Editing a nanobody against a RelE/ParE family toxin

A lone tryptophan, set in a strand near a stretch of helical surface, is the most distinctive residue of the site considered here. The target is a RelE/ParE family toxin of a type II toxin-antitoxin system from the Terrabacteria group, and the binder is a 115-residue nanobody with three variable loops, CDR1, CDR2 and CDR3. All structures and binding changes below are computed, not measured.

Target sequence: MSDNLYHWQFDETAEKKFAKLDQFAQRRIVRWLDERIEGSNNPRAWGRALEGKLGTLWRYRIGNYRVIADIQDGKFTVLVVKTSVRGEVYKRQ

Starting nanobody: QLQLVESGGGLVQAGGSMRLSCAASRNIKHYMLGWHRQAPGKQRELVAKIIFGVPDYADSVKGRFTISRDNTKNTVYLQMNSLKVEDTAVYYCAAMSLRTRDWYWGQGTQVTVSS

Predicted complex (target, then binder):
């Protein structure tokens, strides 16, 4: 049970950009990841796969924010690679 | 190889205040920082954590404890107000890398709240 639990973390680029977000955005995103992803056994219960050439990545919707993640099942890791406001360039809803 | 050293613990009367400090041996901006505590015979429990500017607290300490960080001094603090006898524990500074999930712990500092 506990051996199959996922943890979220940032890649370097996403962490640097996340640090520049205002505190409201940071709070919404961190709390959502902590409540839904951290310690879960099914990180794909939320969100959807991206389409096109990004189709190996996963997108979570958190209010007006989007979190793009690389779900690495072999490491039980949800690697956050980008955070954005809805409707950003490489992914329009 | 991050090293953490706590200070500021000791004896305090119930209702009093105390501030714990935790000095880090290197830059801490890429870490989740936190304070955990362990009373005798009990499991270690999270008291407070902070990721960038986002603090979070255990329900038992909300409104009484405040976590903060000073990245220029590589130091994290726990301000404890309105202390209760049940706050008596060894308090541990903790850091977790947000990039690797590696954990680092201090040696602990005793806080004793007397009635």
């Amino acid at each position: 049970m506990s051996d199959n639990l996922y943890h979220w973390q940032f890649d370097e680029t996403a962490e640097k950009k996340f640090a520049k977000l205002d505190q409201f955005a940071q709070r919404r995103i961190v709390r959502w990841l902590d409540e839904r992803i951290e310690g879960s056994n099914n990180p794909r219960a939320w969100g959807r796969a991206l389409e096109g050439k990004l189709g190996t990545l996963w997108r979570y919707r958190i209010g007006n924010y989007r979190v793009i993640a690389d779900i690495q099942d072999g490491k039980f890791t949800v690697l956050v690679v980008k955070t954005s406001v809805r409707g950003e360039v490489y992914k329009r809803q | 190889q991050l090293q953490l050293v706590e200070s500021g613990g000791g004896l305090v009367q119930a209702g009093g205040s105390m501030r714990l400090s935790c000095a880090a041996s290197r830059n801490i901006k890429h870490y989740m920082l936190g304070w955990h505590r362990q009373a005798p015979g009990k499991q270690r429990e999270l008291v407070a954590k902070i990721i960038f500017g986002v603090p979070d607290y255990a329900d038992s300490v909300k409104g009484r404890f405040t976590i903060s960080r000073d990245n220029t001094k590589n130091t994290v603090y726990l301000q404890m107000n309105s202390l209760k006898v049940e706050d008596t524990a060894v308090y541990y500074c903790a850091a977790m890398s947000l990039r690797t999930r590696d954990w680092y712990w201090g040696q602990g500092t005793q806080v004793t709240v007397s009635s």

Residues are numbered sequentially along each chain, not by an antibody scheme. Every edit is in the nanobody, and each variant is made from and compared with the template, the best design so far. The first template is the starting nanobody, which has no reliably predicted position on the toxin.

1. Does predicted binding rise after L98A? No, it falls. The edit trims Leu98, in the binder's CDR3, to a methyl group. A loss of hydrophobic surface is a plausible cause, but neither design can be placed on the target with confidence, so no particular contact can be blamed. Leucine stays.

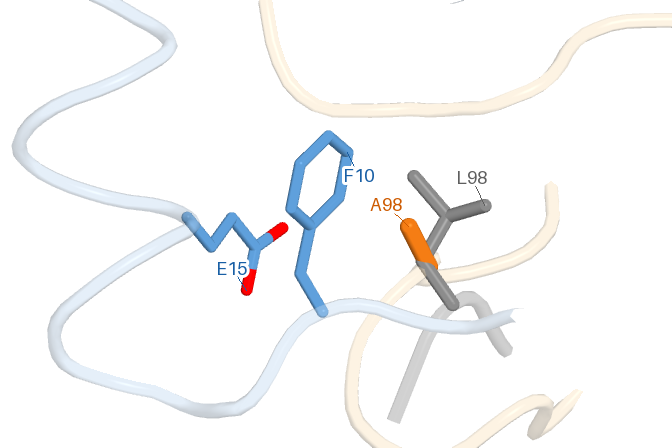
The L98A edit is shown with the old side chain in gray, the new one in orange, and target residues Phe10 and Glu15 in blue. The close-ups each come from a single predicted structure, whose polar contacts are dashed; some don't hold up in repeat predictions, and the text doesn't count them.

2. Is the effect of R99H on predicted affinity positive, negative or null? Negative. The binder's Arg99, also in CDR3, gives up a long, flexible, charged side chain for a shorter ring that is mostly neutral. With no dependable picture of the complex before or after, it is unclear which difference matters, and the template keeps arginine.

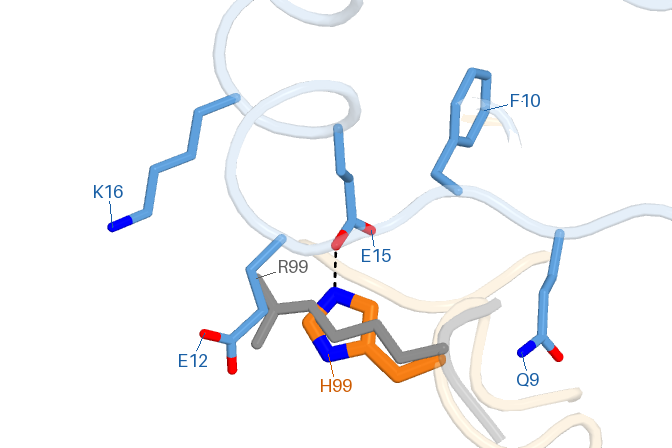
The R99H edit is shown with target residues Gln9, Phe10, Glu12, Glu15 and Lys16.

3. Is the D56Q variant predicted to hold onto the target as well as the template does? Yes, about as well. Replacing Asp56 in the binder's CDR2 with glutamine removes a negative charge while keeping the position polar. The binding geometry remains unresolved, so there are no contacts to compare, and the edit is not carried forward.

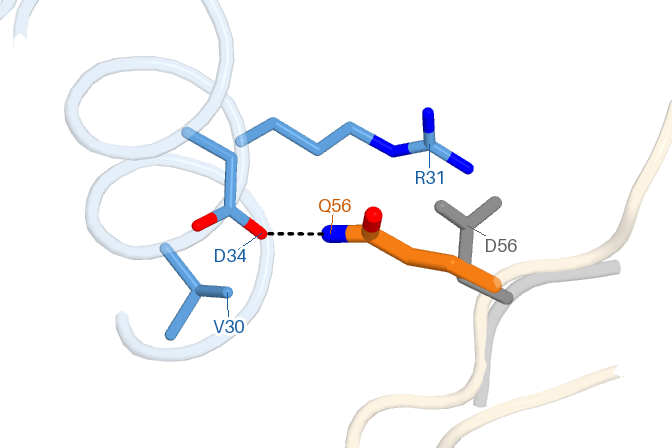
The D56Q edit appears with target residues Val30, Arg31 and Asp34.

4. Is the V54L+L98M variant expected to keep, gain or lose binding? It is likely to lose binding. The binder's Val54 in CDR2 grows by one carbon, and its Leu98 in CDR3 becomes an unbranched methionine. Both positions stay hydrophobic, but neither design has a trustworthy pose, and the loss cannot be assigned to either edit. Both are dropped.

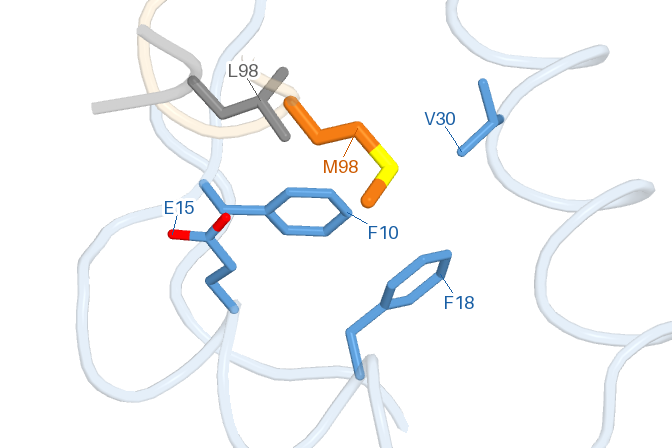
The L98M edit is shown with target residues Phe10, Glu15, Phe18 and Val30.

5. Does P55T tend to improve or spoil modelled binding? It tends to improve it. With Pro55 in CDR2 the nanobody has no settled position, whereas with threonine it takes a defined one, in which Thr55 only grazes the target's Arg31. So light a contact hardly explains the gain. Removing the proline ring may instead let the loop adopt a shape that suits the target's helix. This variant becomes the template.

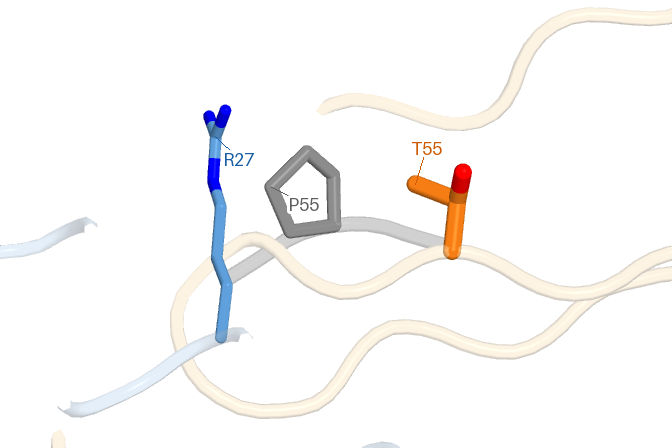
The P55T edit appears with target residue Arg27.

6. Is predicted binding preserved in the I51L+V54N variant? No, it is greatly reduced. In the template's CDR2, Ile51 rests against the target's Val30, and Val54 lies against the target's Arg27 and Val30. The variant can no longer be placed reliably. Leucine moves a branch point and asparagine puts a polar amide into a largely nonpolar contact, so either could disturb the fit. Neither is kept.

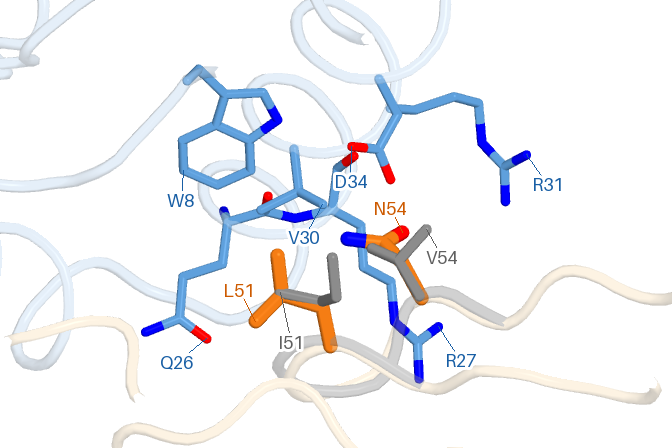
The I51L+V54N variant is laid onto the template's pose, with target residues including Trp8, Arg27 and Val30.

7. Does computed binding rise after L98Y? No, it falls sharply. The binder's Leu98 meets the target's strand at Phe10 in two ways, through packing and through a hydrogen bond between the two backbones. With tyrosine, no clear binding geometry emerges. Backbone pairing needs a close approach, which a large, rigid ring may obstruct, and the template keeps leucine.

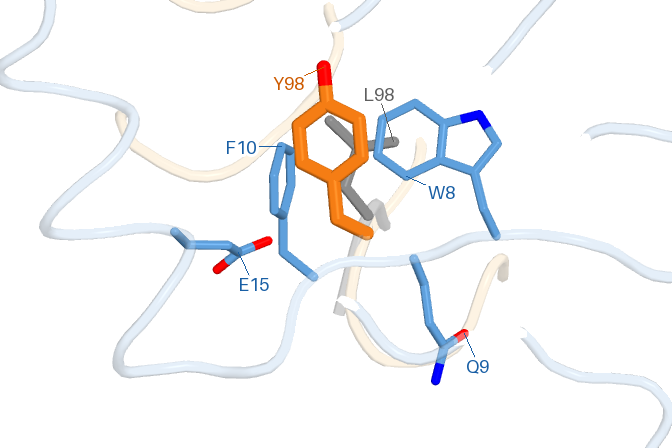
The L98Y edit is shown with target residues Trp8, Gln9, Phe10 and Glu15.

8. Is the effect of R101Q on modelled affinity positive, negative or null? Negative. Arg101, in the binder's CDR3, hydrogen-bonds to the target's His7 and to the backbone of its Trp8, lies against its His7 and Gln9, and forms a salt bridge with its Glu38. Glutamine leaves the pose uncertain. It can donate hydrogen bonds, but probably lacks the reach and charge to serve all these partners, so arginine stays.

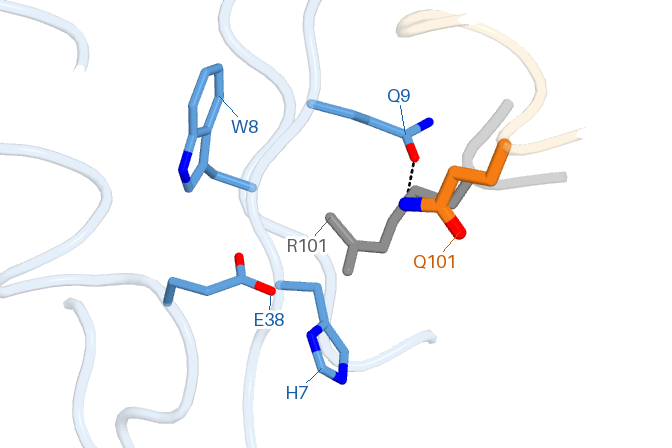
The R101Q edit appears with target residues His7, Trp8, Gln9 and Glu38.

9. Is the R99N variant predicted to hold onto the target as well as the template does? No, it holds on less well. The binder's Arg99 makes a hydrogen bond from its backbone to the target's Gln9, runs along the target's Glu12 and Glu15, and forms a salt bridge with the latter. The variant has no dependable pose and is set aside. A short, polar asparagine may be a poor substitute in that packing, and this edit does not separate packing from charge.

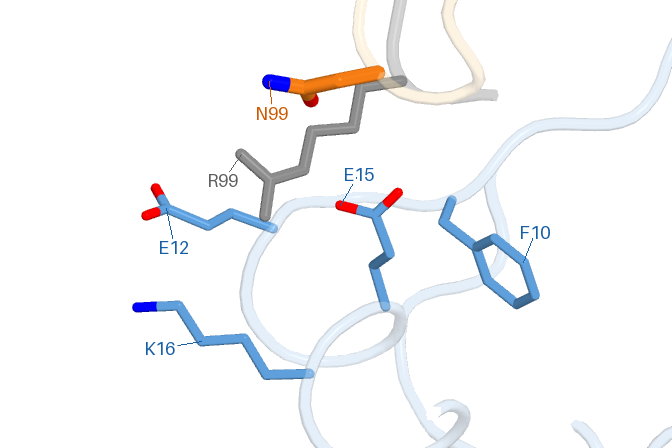
The R99N variant is laid onto the template's pose, with target residues Phe10, Glu12, Glu15 and Lys16.

10. Is the R101H variant expected to keep, gain or lose binding? It is likely to lose a great deal. The binder's Arg101 links the target's strand, from His7 to Gln9, with its loop residue Glu38, and with histidine the complex is no longer well defined. A short, mostly uncharged ring presumably cannot span the same distance or pair as well with the acid. The template is unchanged.

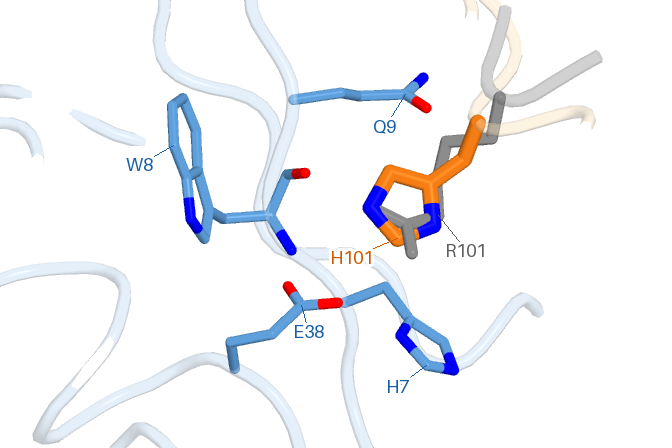
The R101H edit is shown with target residues His7, Trp8, Gln9 and Glu38.

11. Does L98I tend to improve or spoil predicted binding? It tends to spoil it. Isoleucine matches leucine in size and is similarly hydrophobic, yet the template's packing and backbone bond with the target's Phe10 give way to an uncertain pose. Because isoleucine branches closer to the backbone, the result suggests that shape matters at this CDR3 position. The binder keeps Leu98.

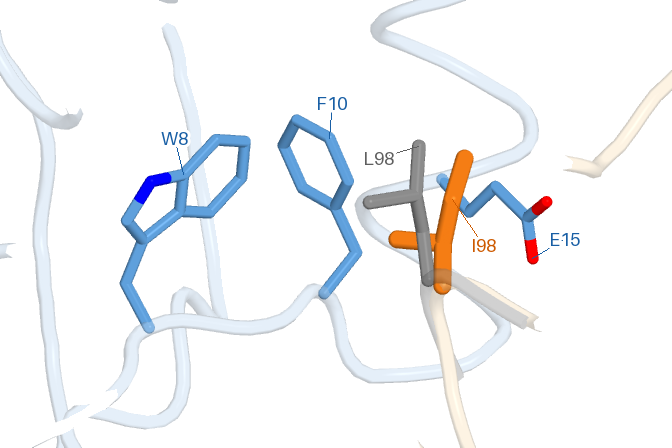
The L98I edit appears with target residues Trp8, Phe10 and Glu15.

12. Is modelled binding preserved in the V54D+R101T variant? No, it is much reduced. Aspartate brings a charge to where the binder's Val54 leans on the target's Arg27 and Val30, while threonine is probably too short to replace the bonds from the binder's Arg101 to the target's strand and Glu38. No reliable pose remains. The share of each edit is unknown, and both are discarded.

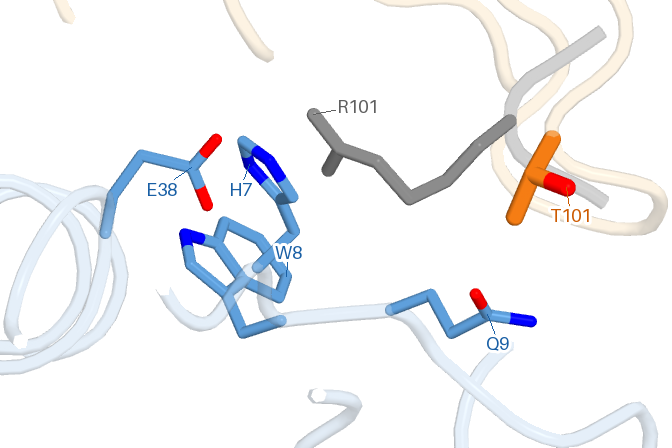
The R101T edit is shown with target residues His7, Trp8, Gln9 and Glu38, with the variant laid onto the template's pose.

13. Does predicted binding rise after R101L? No, it falls. Leucine offers a hydrocarbon surface like the stem of arginine, but its side chain can neither hydrogen-bond to the target's His7 and Trp8 nor pair with its Glu38, and the variant's placement is unresolved. Together with the glutamine and histidine results, this suggests that the position needs both length and a charged, hydrogen-bonding tip. Arginine stays.

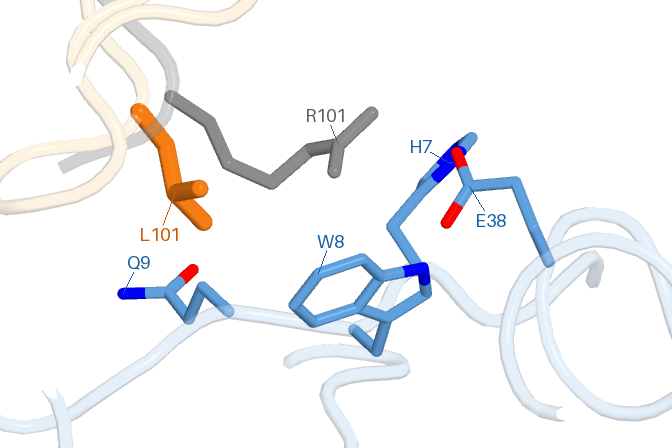
The R101L variant is laid onto the template's pose, with target residues His7, Trp8, Gln9 and Glu38.

14. Is the effect of H30S on computed affinity positive, negative or null? Strongly positive. His30, in the binder's CDR1, touches and hydrogen-bonds to the target's Glu15, and serine does both as well. The difference appears next door, where the binder's Lys29 now rests on the target's Ala19 and hydrogen-bonds to its backbone. The smaller side chain probably lets CDR1 settle closer to this helix. H30S joins P55T in the template.

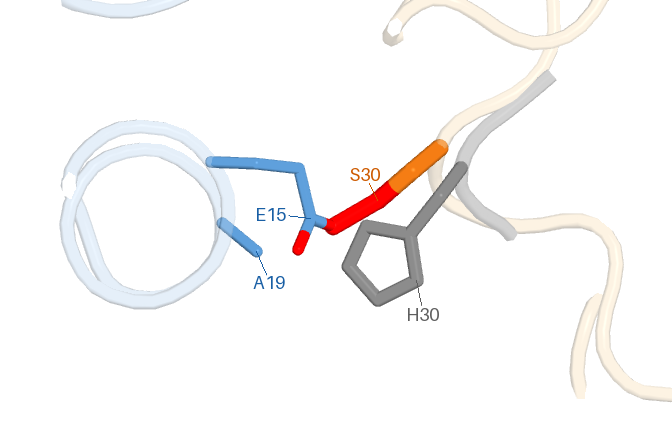
The H30S edit is shown with target residues Glu15 and Ala19.

15. Is the I51L variant predicted to hold onto the target as well as the template does? No, it holds on far less well. The binder's Ile51 touches the target's Val30, and leucine keeps that contact while also reaching the target's Trp8. The contacts alone therefore do not explain the loss. One possibility is that this CDR2 position favors a side chain branched next to the backbone. The edit is dropped.

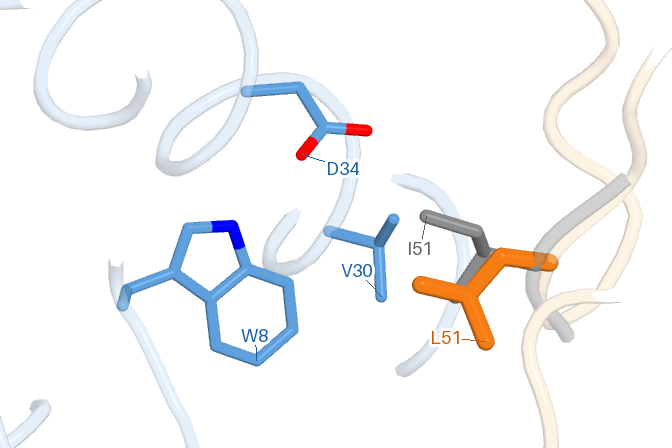
The I51L edit appears with target residues Trp8, Val30 and Asp34.

16. Is the G53E variant expected to keep, gain or lose binding? It is likely to lose binding, by a wide margin. Gly53, in the binder's CDR2, just brushes the target's Arg27, whereas glutamate lies against the target's Gln23 and makes no salt bridge with that arginine. Meanwhile the binder's Lys29 loses its hydrogen bond and packing with the target's Ala19. Making room for a side chain may shift the nanobody enough to pull CDR1 away, and the template keeps glycine.

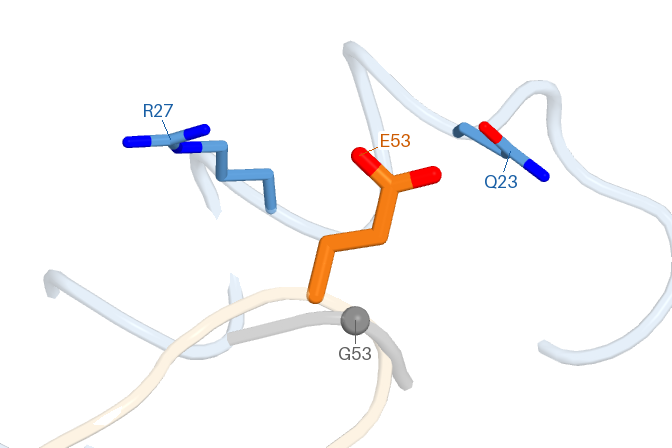
The G53E edit is shown with target residues Gln23 and Arg27.

17. Does F52S tend to improve or spoil modelled binding? It tends to spoil it severely. Phe52, in the binder's CDR2, covers a helical patch formed by the target's Phe18, Ala19, Gln26 and Val30. With serine, the nanobody has no convincing position. A small hydroxyl side chain presumably leaves this largely hydrophobic patch unfilled, so phenylalanine stays.

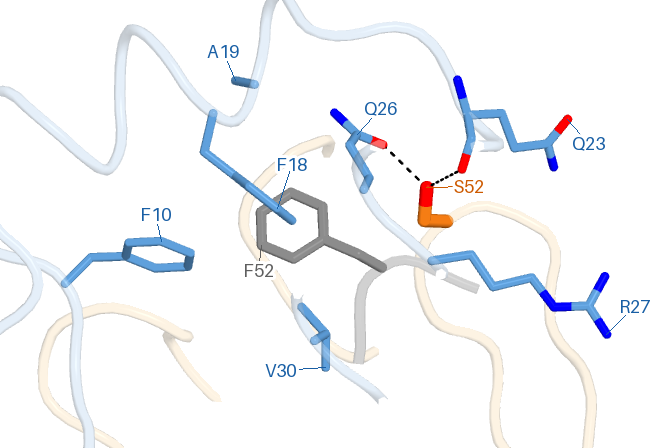
The F52S edit appears with target residues including Phe18, Ala19, Gln26 and Val30.

18. Is predicted binding preserved in the M32R+I51T variant? It is preserved and greatly improved. Met32, in the binder's CDR1, has no consistent contact with the target, whereas arginine forms a salt bridge with the target's Asp34. In CDR2, Thr51 rests on the target's Val30 as isoleucine does, and shares its branch next to the backbone. The new charge pair is an appealing explanation, but neither edit is tested alone, so the credit belongs to the two together. Both enter the template.

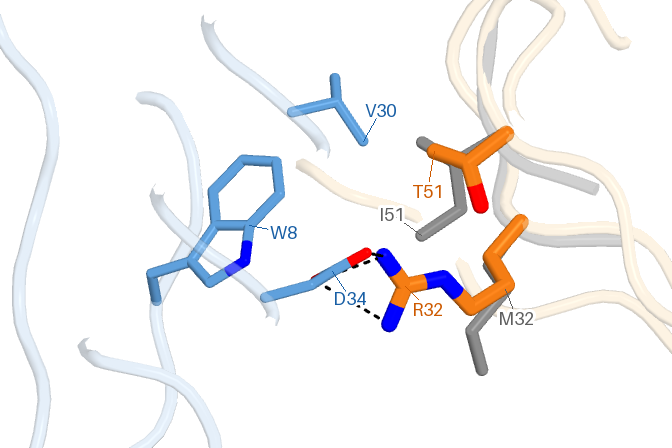
The M32R+I51T edits are shown with target residues Trp8, Val30 and Asp34.

19. Does computed binding rise after R99I? No, it stays about flat. In this template, the binder's Arg99 lies along the target's Glu12 and Glu15 without a salt bridge. Isoleucine loses the Glu12 contact, but keeps the packing against Glu15 and the hydrogen bond from its own backbone to the target's Gln9. Positive charge thus seems dispensable here as long as those interactions survive. With no gain, the template retains arginine.

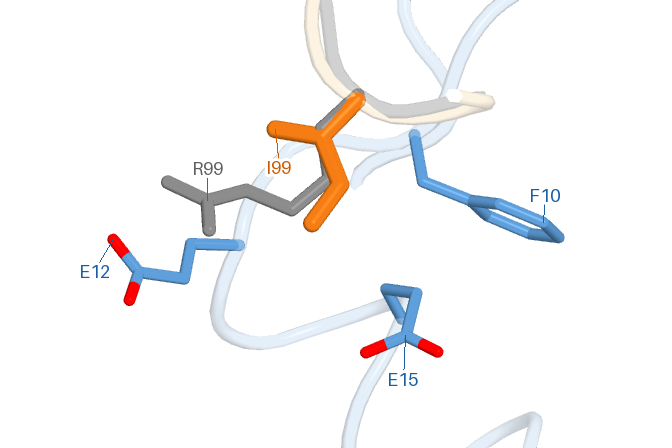
The R99I edit appears with target residues Phe10, Glu12 and Glu15.

The best design overall carries H30S+M32R+I51T+P55T. It has a confidently modelled interface and is predicted to bind far better than the starting nanobody.

Final nanobody: QLQLVESGGGLVQAGGSMRLSCAASRNIKSYRLGWHRQAPGKQRELVAKITFGVTDYADSVKGRFTISRDNTKNTVYLQMNSLKVEDTAVYYCAAMSLRTRDWYWGQGTQVTVSS

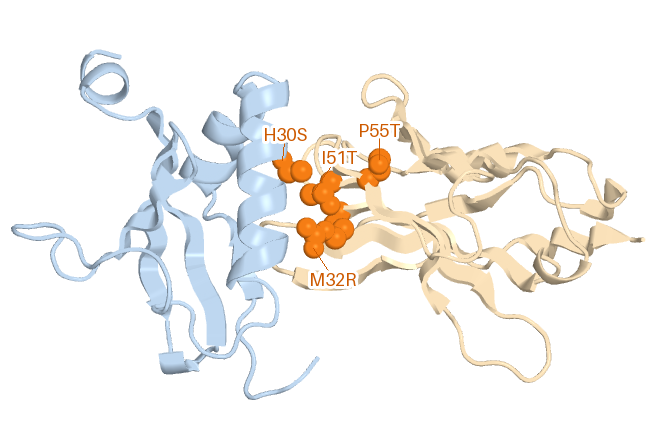
The whole final complex is shown with the target in pale blue, the binder in pale orange, and the side chains that differ from the start as orange spheres.

Along the target's strand, the predictions favor a CDR3 that combines backbone hydrogen bonds with closely fitted side chains. Binder position 98 wants leucine, which lies against the target's Trp8 and Phe10 and pairs with the backbone of the latter. Position 101 wants arginine, which ties the target's His7, Trp8 and Gln9 to its Glu38. Position 99 accepts arginine or isoleucine against the target's Glu15, although histidine and asparagine fare worse in earlier templates.

On the target's helices, the predictions favor a CDR2 with a large hydrophobic ring among compact neighbors. The binder's Phe52 covers the target's Phe18, Gln26 and Val30, the binder's Thr51 and Val54 also meet that valine, position 53 stays glycine, and threonine is preferred to proline at 55. In CDR1, they favor a small hydrogen-bonding serine at 30 facing the target's Glu15, with the binder's Lys29 reaching the target's Ala19. Arginine at 32, facing the target's Asp34, is favored in combination with threonine at 51.

The edits to avoid, as judged by predicted binding, are those that shrink, enlarge or rebranch the binder's Leu98, trade its Arg101 for a shorter, uncharged residue, strip the ring from its Phe52, or put leucine at 51 or glutamate at 53. Replacements of the binder's Val54 also deserve caution, though they appear only alongside other edits.